# Antibody substitutions against 50S ribosomal protein L33

Target, 50S ribosomal protein L33: MAFADKNPKGVTYYLHTMVVRLKGSGKKQTIYYFARKVGRNALDRVPSGYKVIHSRRTGLPLLKKG

Starting antibody Fv: VH: QVQLVQSGAEVKKPGSSVKVSCKASGGDFSFMFIHWVRQAPGQGLEWMGIIIIFNGKTYYNQRFKGRVTITADESTSTAYMELSSLRSEDTAVYYCARVSTDTDPKGAIDVWGQGTLVTVSS VL: DIVMTQTPLSLSVTPGQPASISCRSSQSLLSSNGYTQLHWYLQKPGQSPQLLIYEVSNRDSGVPDRFSGSGSGTDFTLKISRVEAEDVGVYYCMQSLYLSPTFGQGTKLEIK

The target site combines strands, which carry hydrophobic and aromatic residues such as M18, V20, I31, Y33 and F34, with loops rich in positive charge, including K23, R36, K37 and R40.

Every structure here is predicted, and every binding outcome rests on scoring those modelled interfaces rather than on measurement. Each trial is compared with the parent sequence, meaning the best design so far. Positions are numbered sequentially along each chain.

## CDR-L1, CDR-L3 and the heavy-chain aromatics

Trial 1. What follows from two light-chain substitutions, Y to K at position 35 in CDR-L1 and L to T at position 99 in CDR-L3?

Result: The pair is predicted to impair binding. Neither the start nor the variant can be placed reliably on the target, so contacts offer no explanation. Both substitutions give up hydrophobic surface, and lysine adds positive charge against a basic site, but their effects cannot be separated.

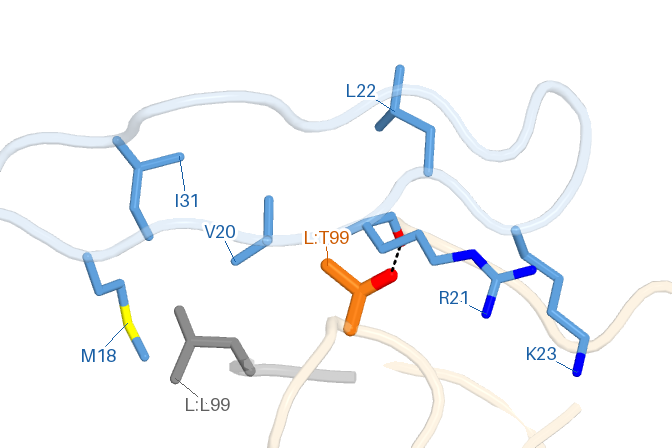
Light-chain L to T at position 99, with the old side chain gray, the new one orange, and target residues including M18, V20 and I31 blue. Dashes in these pictures mark polar contacts in a single prediction; the text counts only contacts that most of the models share.

Trial 2. How does L to I at light-chain position 99 fare alone?

Result: It underperforms in silico, again without a dependable pose. Isoleucine keeps leucine's size and hydrophobicity but, like threonine, branches next to the backbone, so shape may matter here.

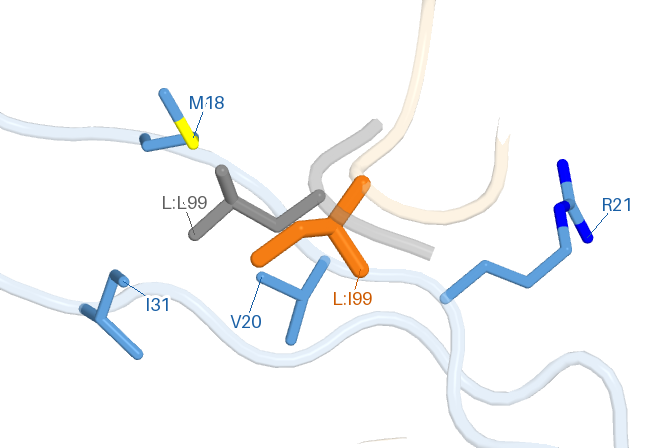
Light-chain L to I at position 99, with target M18, V20, R21 and I31.

Trial 3. What happens with F to Y at heavy-chain position 54 in CDR-H2, plus T to S at light-chain position 102 in CDR-L3?

Result: Predicted binding is about the same, and the start remains the parent sequence. Both substitutions are conservative, one adding a hydroxyl and the other removing a methyl group. The pose is too uncertain to assign contacts.

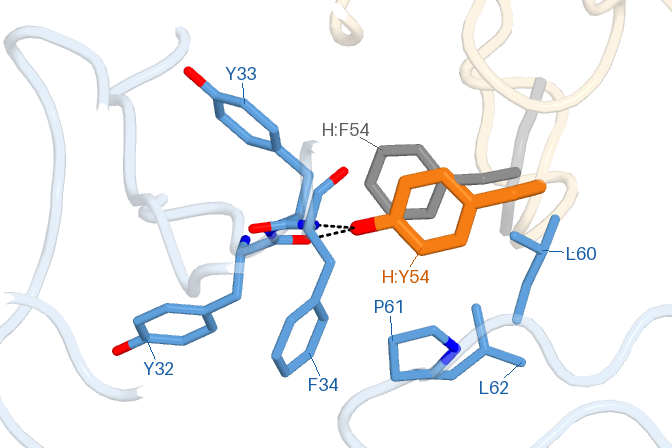
Heavy-chain F to Y at position 54, with target Y32, Y33, F34 and L62.

Trial 4. What about F to D at heavy-chain position 31 in CDR-H1, with Y to D at light-chain position 98 in CDR-L3?

Result: By the model, this variant is less likely to bind. No reliable pose shows why. Negative charge might seem to suit a basic target, but it apparently fails to make up for removing two aromatic rings.

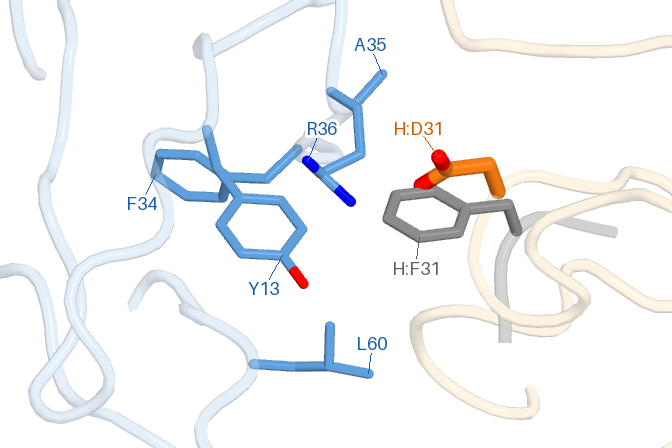
Heavy-chain F to D at position 31, with target Y13, A35, R36 and L60.

## CDR-L1 and CDR-L2

Trial 5. What is the effect of Q to F at light-chain position 37 in CDR-L1?

Result: The substitution is predicted to improve binding and joins the parent sequence. The complex now has a defined pose, with light-chain F37 resting against target R40. An aromatic ring can pair favorably with arginine's flat, charged end, which plausibly explains the gain.

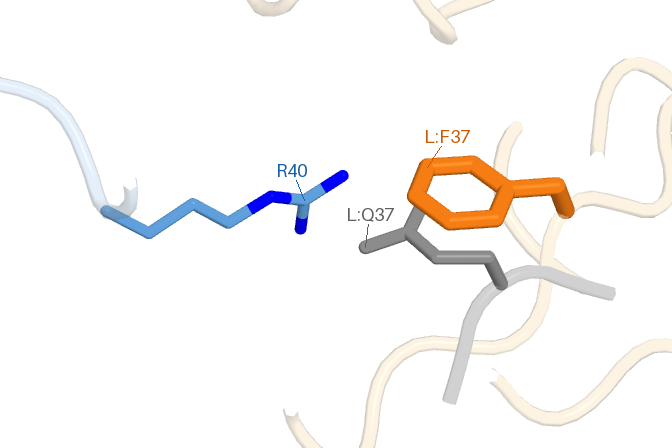
Light-chain Q to F at position 37, with target R40.

Trial 6. How does the design respond to E to W at light-chain position 55 in CDR-L2?

Result: It is far inferior by the score. Light-chain E55 forms a salt bridge with target R40 in the parent sequence, whereas the variant has no settled pose. This position seems to need negative charge, which a large ring cannot supply.

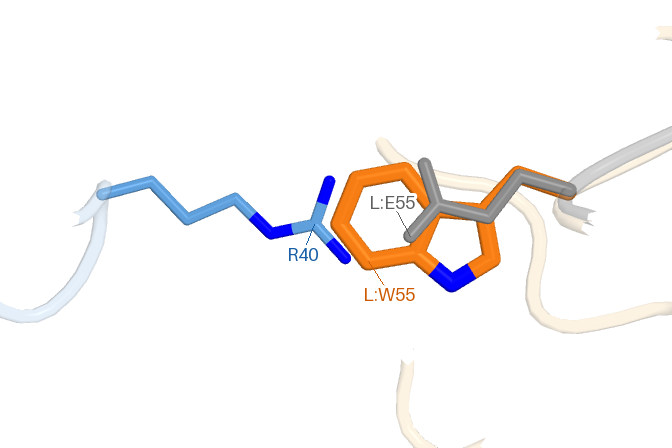
Light-chain E to W at position 55, laid onto the parent sequence's pose, with target R40.

## CDR-H3 and CDR-H1

Trial 7. What does D to W at heavy-chain position 102 in CDR-H3 do?

Result: It is predicted to impair binding severely. The aspartate hydrogen-bonds to the backbone of target R36, and with tryptophan the placement becomes uncertain. Losing a small hydrogen-bond acceptor, adding bulk, or both could be responsible.

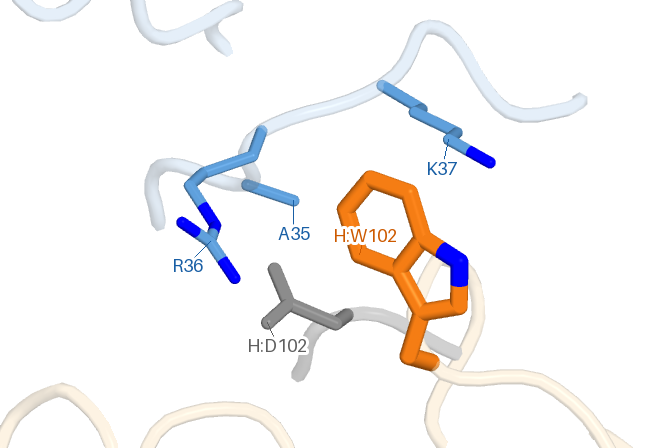
Heavy-chain D to W at position 102, with target A35, R36 and K37.

Trial 8. How does F to N at heavy-chain position 33 in CDR-H1 compare?

Result: The variant underperforms badly in silico and loses its defined pose. Heavy-chain F33 has no consistent target contact in the parent sequence, so contacts do not explain this. Its hydrophobic bulk may support the surrounding loops.

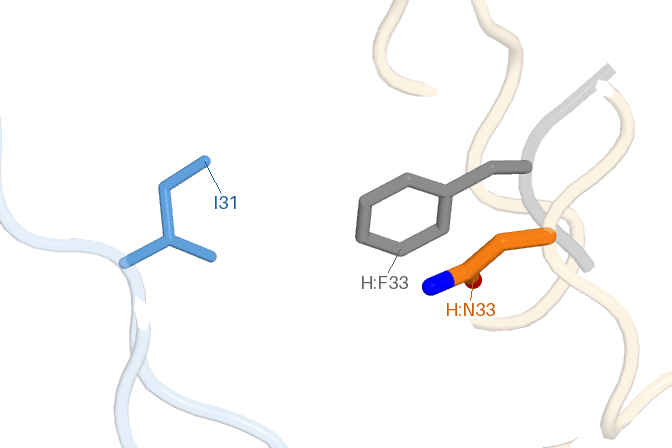
Heavy-chain F to N at position 33, with target I31.

Trial 9. What if D to Y at heavy-chain position 102 accompanies F to Q at light-chain position 37?

Result: The model makes binding much less likely. The aspartate that bonds to target R36 and the ring against target R40 both go, and no reliable pose remains. Trials 5 and 7 suggest that each loss could contribute.

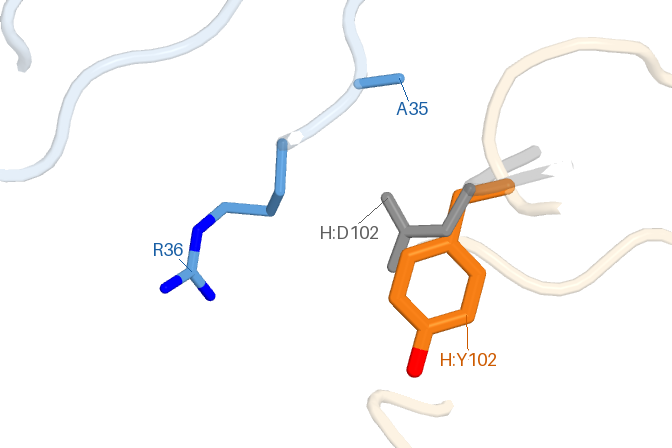
Heavy-chain D to Y at position 102, with target A35 and R36.

## The CDR-L1 aromatics

Trial 10. What comes of Y to I at light-chain position 35?

Result: By the score, the variant is markedly inferior. Light-chain Y35 lies against target R40, while the isoleucine variant cannot be placed with confidence. Hydrophobicity alone appears a poor replacement for tyrosine's flat ring and hydroxyl.

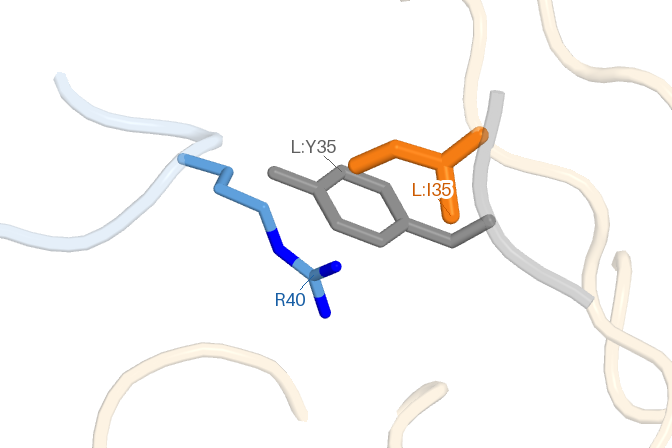
Light-chain Y to I at position 35, with target R40.

Trial 11. How does F to R at light-chain position 37 fare?

Result: It is predicted to impair binding sharply. The ring's contact with target R40 gives way to an unresolved pose. Repulsion between the two arginines may add to the cost of losing the ring.

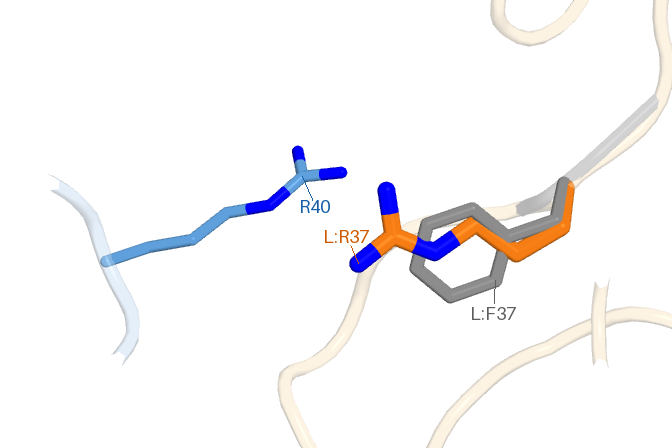
Light-chain F to R at position 37, laid onto the parent sequence's pose, with target R40.

## The loops facing the target's strands

Trial 12. What follows from two heavy-chain substitutions, F to M at position 33 and F to W at position 54?

Result: Together they greatly underperform in silico. In the parent sequence, heavy-chain F54 nestles against target Y33 and L62, while heavy-chain F33 has no regular partner. The variant lacks a clear pose. Tryptophan may be too large, or methionine may support the loops less well.

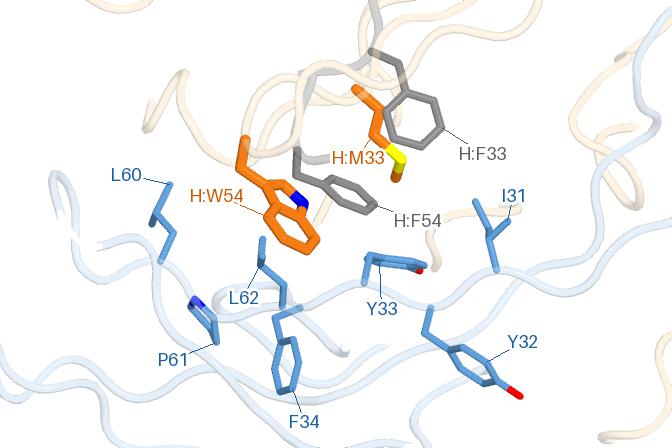
Heavy-chain F to W at position 54 and F to M at position 33, with target I31, Y33, F34 and L62.

Trial 13. What about F to I at heavy-chain position 33, with Y to W at light-chain position 98?

Result: The variant is roughly level by the score and is not carried forward. The larger ring at light-chain position 98 extends its contact from target R21 to V19 and V20 as well, while heavy-chain position 33 still lacks a consistent partner. Heavy-chain F54 also gains target F34, and heavy-chain D102 and T103 reach target A35. More contacts therefore need not mean better predicted binding.

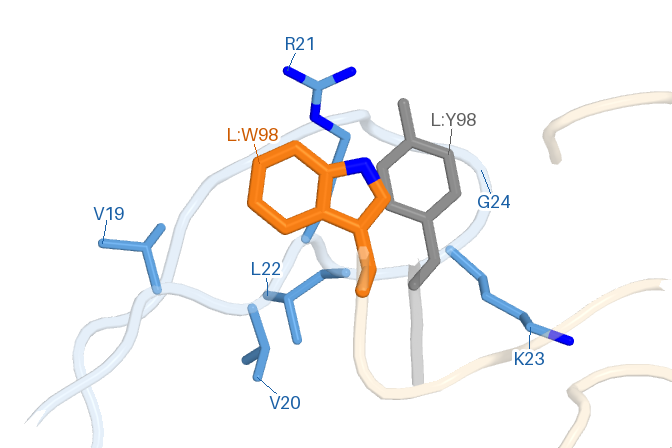
Light-chain Y to W at position 98, with target V19, V20 and R21.

Trial 14. What is the effect of F to M at heavy-chain position 54?

Result: This variant outperforms in silico and becomes the parent sequence. Methionine meets target F34, where phenylalanine meets Y33 and L62. Elsewhere, heavy-chain Y59 gains contact with target V20 and I31, and heavy-chain N61 with target K23. A slimmer, flexible side chain may let this stretch settle more closely on the target.

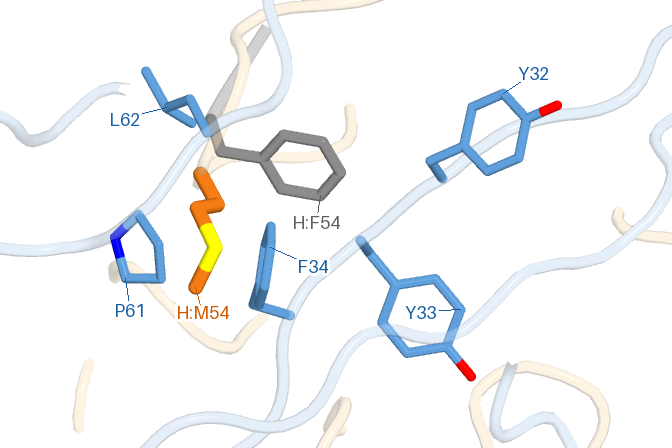
Heavy-chain F to M at position 54, with target Y33, F34 and L62.

## CDR-L1, CDR-H2 and CDR-H3

Trial 15. What does Y to L at light-chain position 35 do?

Result: Binding is far less likely, by the model. Tyrosine's contact with target R40 is lost along with a trustworthy pose. Leucine and isoleucine both fall short, which points to the missing aromatic side chain more than to branching.

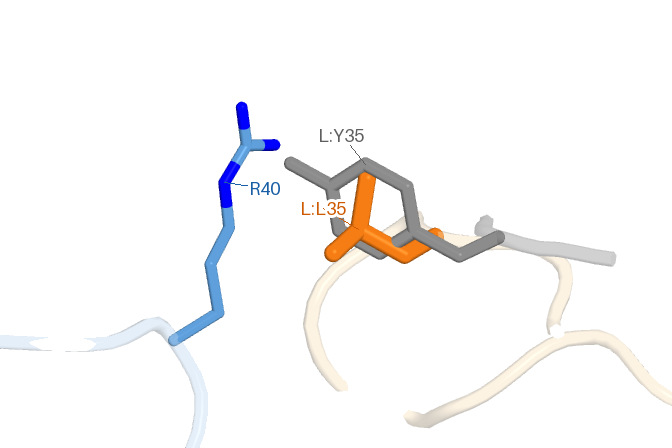
Light-chain Y to L at position 35, with target R40.

Trial 16. How does the design respond to two heavy-chain substitutions, N to L at position 55 in CDR-H2 and G to M at position 107 in CDR-H3?

Result: The pair is superior by the score, and both are kept. Heavy-chain N55 only grazes target Y32 and L62, and leucine brushes these and Y33 just as lightly. Heavy-chain M107 reaches target M18, a hydrophobic contact that glycine lacks.

Other contacts shift too. Heavy-chain T103 gains a backbone hydrogen bond with target K37, heavy-chain P105 meets target G39, and light-chain N33 bonds to the backbone of target A42. Heavy-chain D104 loses its packing and salt bridge with target R40 and its hydrogen bond to target N41. The gain may reflect a repositioned CDR-H3, but neither substitution is tested alone.

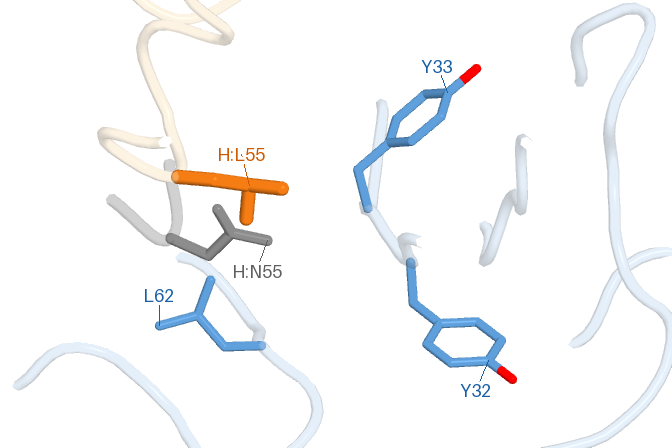
Heavy-chain N to L at position 55, with target Y32, Y33 and L62.

## The whole interface

The best design comes from trial 16 and carries light-chain F37 with heavy-chain M54, L55 and M107. It far outperforms the start in silico, and its interface is predicted with moderate confidence.

Final design: VH: QVQLVQSGAEVKKPGSSVKVSCKASGGDFSFMFIHWVRQAPGQGLEWMGIIIIMLGKTYYNQRFKGRVTITADESTSTAYMELSSLRSEDTAVYYCARVSTDTDPKMAIDVWGQGTLVTVSS VL: DIVMTQTPLSLSVTPGQPASISCRSSQSLLSSNGYTFLHWYLQKPGQSPQLLIYEVSNRDSGVPDRFSGSGSGTDFTLKISRVEAEDVGVYYCMQSLYLSPTFGQGTKLEIK

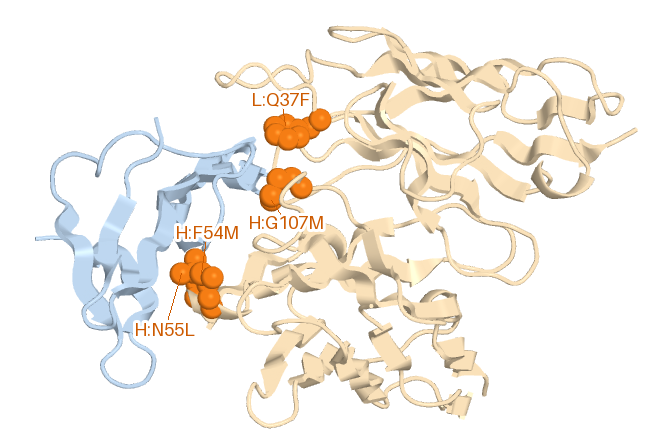
The final complex, with the target pale blue, the binder pale orange, and side chains that differ from the start as orange spheres.

The predictions favor surrounding target R40 with aromatic rings at light-chain positions 35 and 37 and an acid at light-chain position 55. They also favor aspartate at heavy-chain position 102. In the final model it hydrogen-bonds to the backbone of target R36 and, like heavy-chain D28, forms a salt bridge with that residue.

Along the strands, the models favor hydrophobic side chains of particular shapes. Light-chain L99 covers target M18, V20 and I31, light-chain Y98 lies against target V19 and R21, and heavy-chain F31 sits among target Y13, A35, R36 and L60. These contacts may explain the losses in trials 1, 2 and 4. Methionine is preferred at heavy-chain position 54, while heavy-chain L55 and M107 are supported only as a pair. Heavy-chain position 33, which meets target Y33 in the final model, seems best kept hydrophobic.

The predictions argue against aliphatic or positive replacements for the rings beside target R40, against bulky aromatics in place of light-chain E55 or heavy-chain D102, and against branching next to the backbone at light-chain position 99.